Substitutions in a nanobody against a YgiT-type zinc finger protein

The target is a YgiT-type zinc finger protein from Chloroflexota: MICIVCREAYTTQSLTSIQFERDEFRAMVKKIPAQVCPACGESYLEEGIAEELLKRVQDIMAEGEMDVVLEYR

The starting nanobody, numbered sequentially along its chain like the target: QVQLQESGGGLVQAGGSLRLSCAASGNLSNILYMGWYRQAPGKERELVAGIYTSGSTTYADSVKGRFTISRDNAKNTVYLQMNSLKPEDTAVYYCAVIRLLMVNGPRLKTYWGQGTQVTVSS

Modelled complex:
């Protein structure tokens, strides 16, 4: 798709990282499938992937961990 | 950027019912999740119920069968119907919204309401 933010390039299928922060909890999830703009670097996640990630991160936070780094797969 | 207004709390006898509402306003783009959390004195804030954009719901074990979360997408409002209330349900109830933010890299951000007191007397 044409990048919505910069409008300078078409996005390509690639990998991105996402951060989640709530109070003292921090999580980084790496190697997430995404459309990425090669010109400005903006990442666009599918809604289903974003929801899956959120479910996983909320489960990890409920277990009491404070700082986690994990991979999508 | 997101404002959340809770309502519907109050004092109720055990066995009674309350319905909480949370209306979201401001920048409502890319909301993935709306939920209710509660915090009793001396305890940590805990999940009560949540609803994802897909309609998928989650409930704490302690409220399953008694509480129902629902959502009015047109009004960006989430509801918590609380039936068969018990004294242990006494807490401040907070509404939460989680947005996917994409400017300067993707991140998930939680927004909180001010909370509404629910008190269940025996």
């Amino acid at each position: 798709m044409i990048c919505i933010v910069c409008r300078e390039a078409y996005t390509t299928q690639s990998l991105t990282s996402i951060q989640f922060e709530r109070d003292e909890f921090r999580a980084m999830v790496k190697k997430i499938p995404a459309q990425v703009c090669p010109a400005c670097g903006e990442s666009y996640l599918e809604e289903g992937i974003a929801e899956e990630l959120l479910k996983r991160v909320q489960d990890i936070m409920a277990e009491g961990e404070m700082d986690v780094v994990l991979e999508y797969r | 950027q997101v404002q959340l207004q809770e309502s519907g709390g109050g004092l109720v006898q055990a066995g009674g019912s309350l319905r909480l509402s949370c209306a979201a306003s401001g920048n409502l783009s890319n909301i993935l999740y709306m939920g209710w959390y509660r915090q009793a004195p001396g305890k940590e804030r805990e999940l009560v119920a949540g609803i994802y954009t897909s309609g998928s719901t989650t409930y704490a074990d302690s409220v399953k069968g008694r509480f129902t979360i629902s959502r009015d997408n047109a009004k960006n409002t989430v509801y918590l119907q609380m039936n068969s209330l018990k004294p242990e349900d006494t807490a401040v109830y907070y509404c939460a919204v989680i947005r996917l933010l994409m400017v300067n890299g993707p991140r998930l951000k939680t927004y909180w309401g001010q909370g509404t007191q629910v008190t269940v007397s025996s």

All structures and binding effects here are computed predictions, not measurements.

The binder's Ile98, in CDR3, packs against Leu54 on a target helix. After I98L, is the binder predicted to attach better than the parent, the best design so far? No, far less well. No reliable pose emerges, so the starting design stays. Leucine is equally large and hydrophobic, which suggests that isoleucine's branching near the backbone matters here.

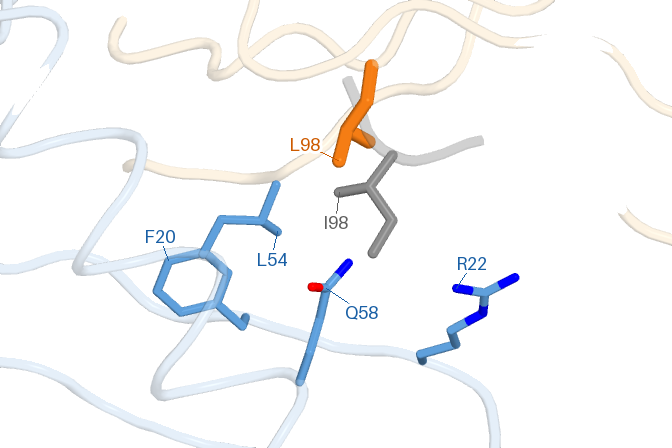
I98L near target Phe20, Arg22, Leu54 and Gln58, with the old side chain gray, the new one orange and target residues blue. In every panel, a dashed line is a polar contact in that particular model; the text counts only contacts that most of the models share.

Ser54, in the binder's CDR2, hydrogen-bonds to target Glu51. If we make S54D, do we lose predicted affinity? No, it is about the same, and the parent stays. Aspartate forms a salt bridge with target Lys55 and a backbone hydrogen bond to Glu51, but also brings its negative charge close to that glutamate. Attraction and repulsion may roughly cancel.

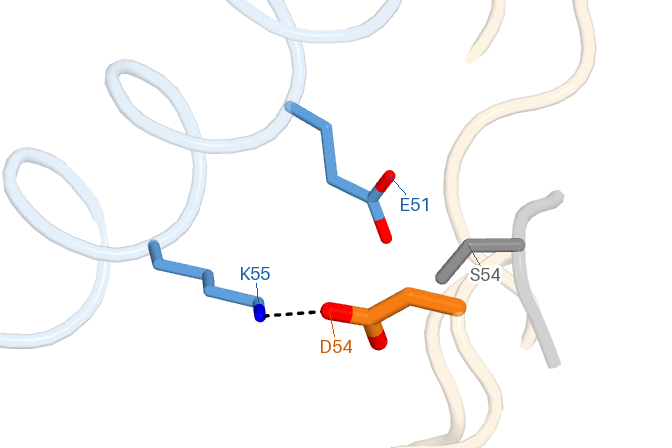
S54D with target Glu51 and Lys55.

The binder's Tyr33, in CDR1, rests against target Leu54 and Gln58. Is Y33L predicted to be favourable or unfavourable for binding? Strongly unfavourable, and it is dropped. The complex cannot be modelled with confidence. Leucine keeps hydrophobic character, but probably cannot replace the broad, flat ring against the helix.

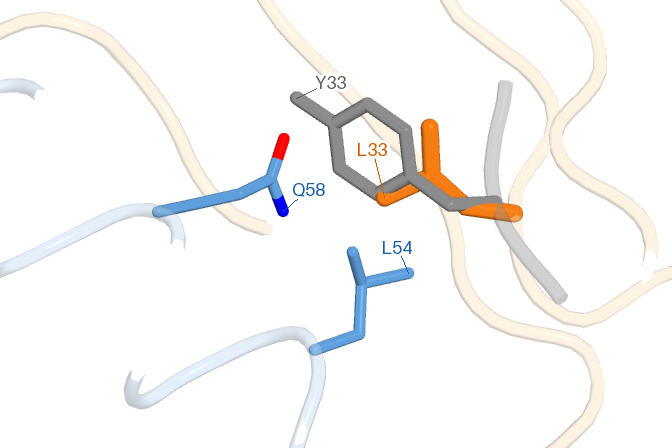
Y33L with target Leu54 and Gln58.

Does Y33D, replacing that same ring beside target Leu54 and Gln58, improve predicted attachment? No, it is far weaker, again without a dependable pose, and Tyr33 remains. Aspartate removes the ring and would put a charge next to a hydrophobic side chain, where shedding water is likely to be costly.

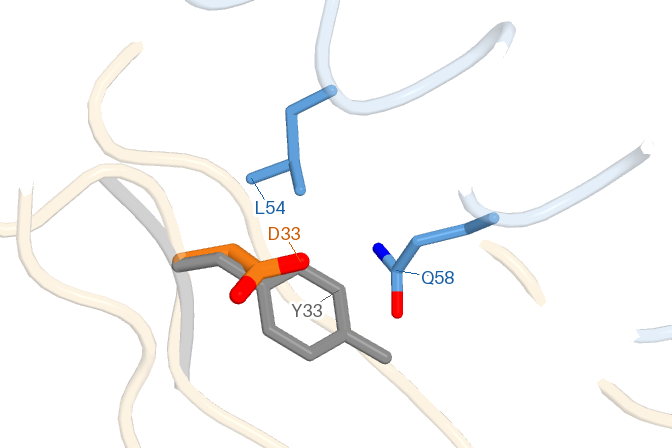
Y33D laid onto the parent's pose, with target Leu54 and Gln58.

In CDR2, the binder's Tyr52 lies across target Glu51, Leu54 and Lys55 and hydrogen-bonds to Gln58. Does Y52P cost predicted affinity? Yes, it falls steeply, and the parent stays. No convincing complex is found. Proline offers neither the aromatic surface nor the hydroxyl, and may also distort the backbone.

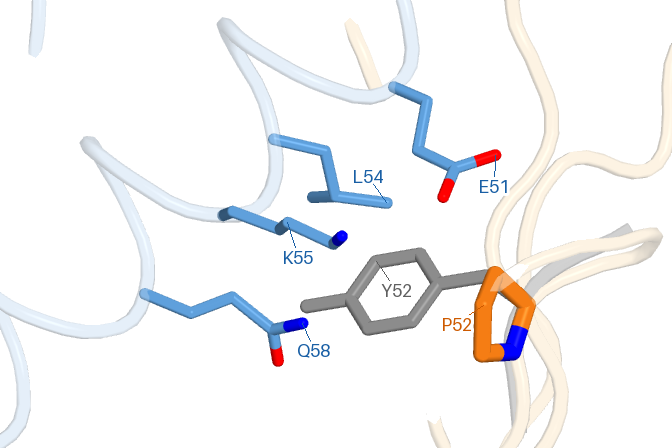
Y52P laid onto the parent's pose, with target Glu51, Leu54, Lys55 and Gln58.

The binder's Leu100, in CDR3, only grazes target Ile18, Leu45 and Ala50. Is L100W favourable or unfavourable for modelled binding? Unfavourable, so leucine is kept. Tryptophan does pack against Ile18 and Leu45, but the binder's Pro106 loses its own contact with Leu45. The large ring may displace its neighbours more than it fills empty space.

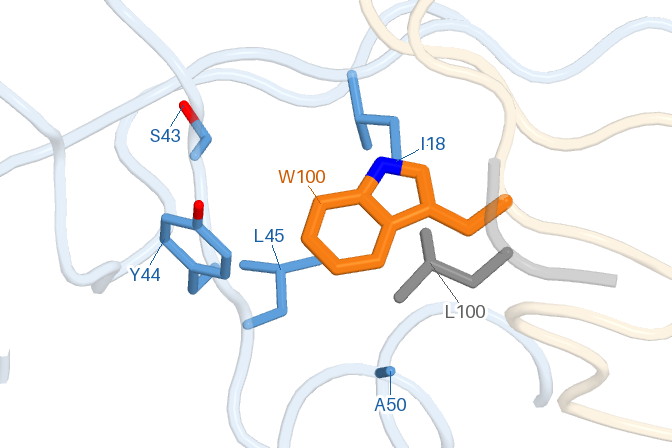
L100W with target Ile18, Ser43, Tyr44, Leu45 and Ala50.

Asn30, in the binder's CDR1, makes no consistent contact with the target. After N30H, is the binder expected to attach better? Yes, and this variant becomes the parent. Histidine makes no consistent contact either. Elsewhere, framework Arg45 gains a salt bridge with target Asp23, while the binder's Met102, Val103 and Pro106 lose contacts with target Tyr44, Glu42 and Leu45, respectively. The effect may be indirect, and the contacts do not clearly explain it.

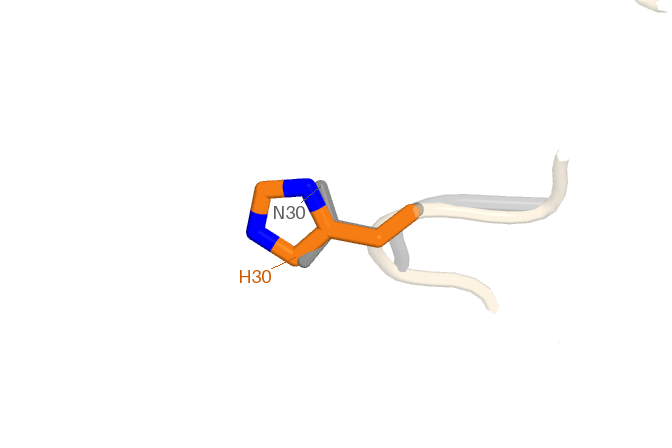
N30H, with no target residue close enough to be drawn.

The binder's Ser56, in CDR2, hydrogen-bonds to target Lys55. If we make S56K, do we lose predicted affinity? Yes, a great deal, so serine stays. The binder adopts a different pose, in which the new lysine pairs with target Glu47. A long, positive side chain beside Lys55 probably disfavours the original arrangement, and the new salt bridge does not compensate.

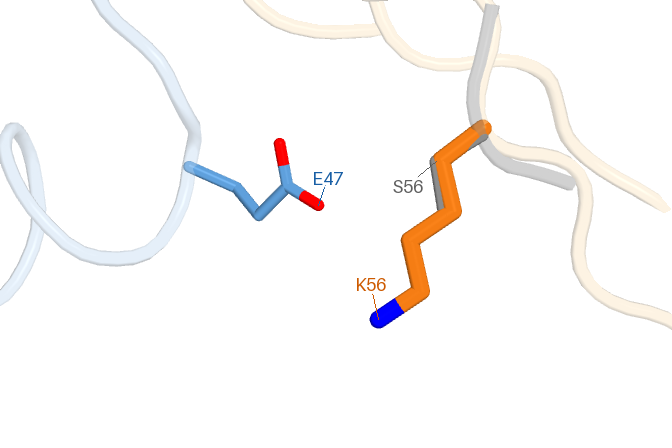
S56K with target Glu47, the old binder laid onto the new pose.

Besides Ser56 with its bond to target Lys55, the binder has Pro106 in CDR3, which packs against target Ile18 and Ser43 and shares a backbone hydrogen bond with Gln19. Is S56N+P106S predicted to be favourable or unfavourable? Unfavourable, and neither substitution is kept. Asn56 only brushes Glu51 and Lys55, while Ser106 retains Ile18 but loses Ser43 and the backbone bond. Proline may hold the loop in shape against the target strand, though the two effects cannot be separated.

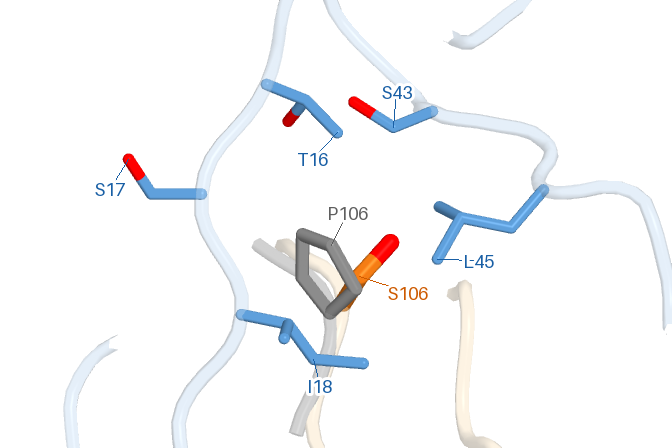
P106S with target Thr16, Ser17, Ile18, Ser43 and Leu45.

The binder's Arg107, in CDR3, makes only glancing contact with target Ile18 and Gln19. Does R107W improve modelled attachment? No, it attaches less well, and arginine stays. Tryptophan packs against Gln19, and the binder's Met102 regains target Tyr44, so the contacts do not account for the decline. A large hydrophobic ring may simply suit this polar spot poorly.

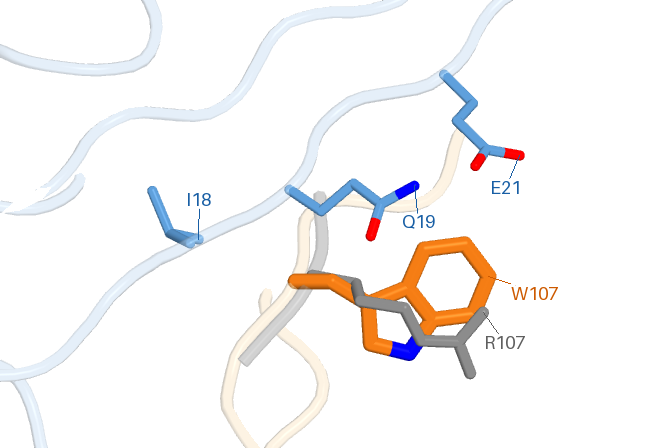
R107W with target Ile18, Gln19 and Glu21.

The binder's Tyr52 still covers target Glu51, Leu54 and Lys55 and bonds to Gln58. Do we lose predicted affinity with Y52K? Yes, heavily, and the substitution is discarded. The model settles on no trustworthy pose. Lysine could in principle pair with Glu51, but it would also approach Lys55, and like proline it lacks the ring and hydroxyl that seem to anchor this position.

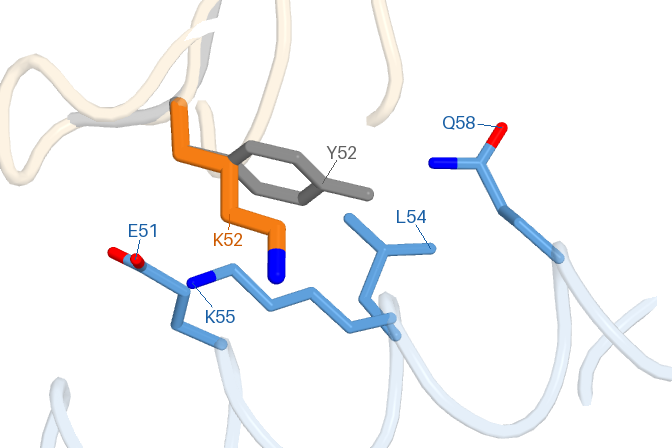
Y52K laid onto the parent's pose, with target Glu51, Leu54, Lys55 and Gln58.

Thr110, in the binder's CDR3, hydrogen-bonds to Arg22 on a target strand. Is T110D favourable or unfavourable for predicted binding? Favourable, and it joins N30H in the parent. The hydrogen bond becomes a salt bridge, and the binder's Pro106 recovers target Leu45. Charge pairing is the likely benefit, even though the binder's Arg45 now sits near the equally positive Arg22.

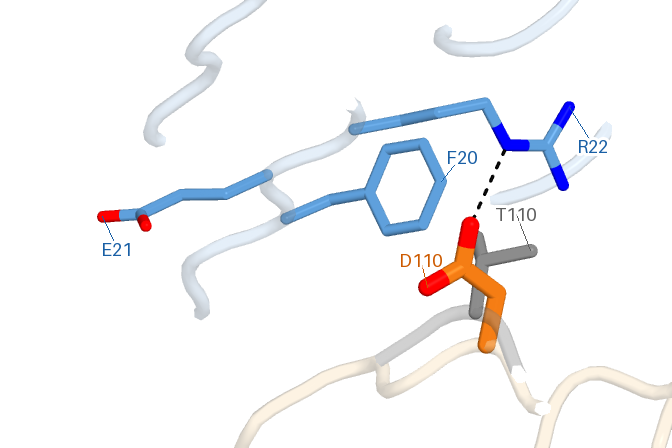
T110D with target Phe20, Glu21 and Arg22.

The binder's Leu108, also in CDR3, packs against target Ile18 and Phe20 and shares a backbone hydrogen bond with Gln19. After L108F, is the binder predicted to attach better? Yes, and the substitution is carried forward. Phenylalanine keeps those contacts and also reaches Ala50, Leu53 and Leu54 on the helix. It appears to fill the hydrophobic space between strand and helix, outweighing the contacts that the binder's Tyr33 loses with Leu54 and its Ile98 with Phe20.

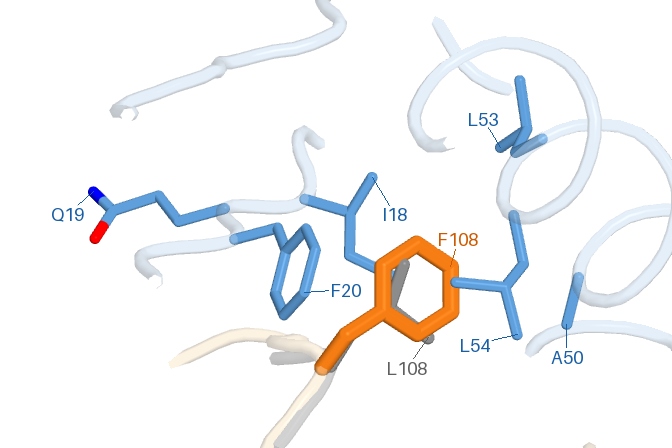
L108F with target Ile18, Gln19, Phe20, Ala50, Leu53 and Leu54.

In this parent, Ser54 hydrogen-bonds to target Glu51, and Asn104 in CDR3 scarcely reaches target Glu42. If we make S54D+N104G, do we lose predicted affinity? No, we gain it, and both enter the parent. Asp54 again bridges to Lys55 while lying close to Glu51, and Gly104 makes a backbone hydrogen bond to Glu42, perhaps because glycine lets the loop turn more freely. S54D alone looked neutral, but in an earlier parent, so neither substitution can take sole credit.

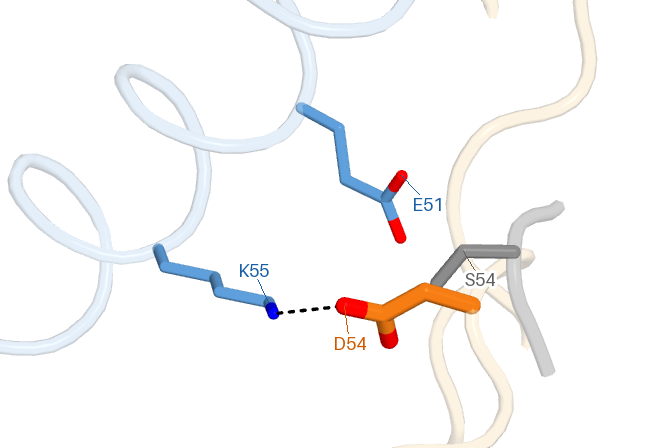
S54D with target Glu51 and Lys55.

The binder's Asp110 now forms a salt bridge with target Arg22. Is D110L predicted to be favourable or unfavourable? Strongly unfavourable, so aspartate stays. No credible pose is obtained. Leucine offers the arginine neither a charge nor a hydrogen bond, which fits the order seen here: aspartate ahead of threonine, and leucine far behind.

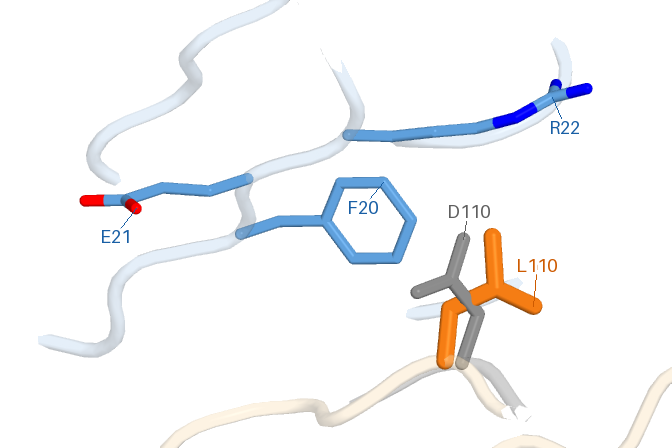
D110L with target Phe20, Glu21 and Arg22.

The binder's Tyr33 at this point packs against target Gln58. Does Y33F make the binder attach better in the predictions? No, about as before, and the parent stays. Phenylalanine only lightly touches Leu54 and Gln58, while framework Tyr37 gains a hydrogen bond to Gln58. Since leucine and aspartate fared so poorly in the starting design, the ring seems to matter more than its hydroxyl.

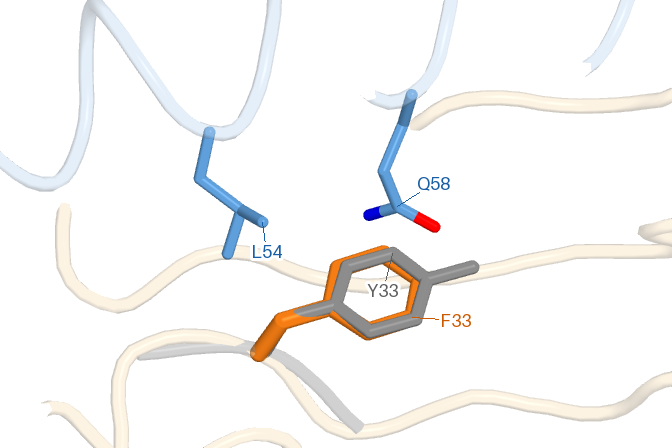
Y33F with target Leu54 and Gln58.

The best design carries N30H+S54D+N104G+L108F+T110D, has a confidently modelled interface and is predicted to bind far better than the start: QVQLQESGGGLVQAGGSLRLSCAASGNLSHILYMGWYRQAPGKERELVAGIYTDGSTTYADSVKGRFTISRDNAKNTVYLQMNSLKPEDTAVYYCAVIRLLMVGGPRFKDYWGQGTQVTVSS

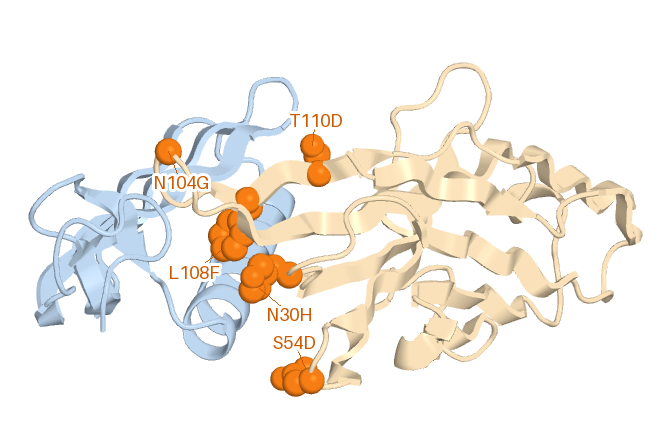
The whole final complex, with the target pale blue, the binder pale orange and side chains that differ from the start as orange spheres.

Against the target helix bearing Glu51, Leu54, Lys55 and Gln58, the predictions favour an aromatic ring at binder position 33, tyrosine at 52 and isoleucine at 98. Along the strand, they favour backbone pairing with Gln19 from Pro106 and Phe108, the latter filling the hydrophobic space between target Ile18, Phe20 and the helix. Target Arg22 is best met by an acidic side chain at 110, and Lys55 by a small hydrogen-bonding serine at 56. Asp54 and Gly104 are favoured as a pair, and His30 for reasons that remain unclear.

The predictions argue against removing the rings at 33 and 52, and against leucine at 98 or 110, lysine at 56, and tryptophan at 100 or 107. Added contact is not enough on its own: the larger side chain that helps most clearly is the one that reaches a hydrophobic space while preserving the backbone pairing.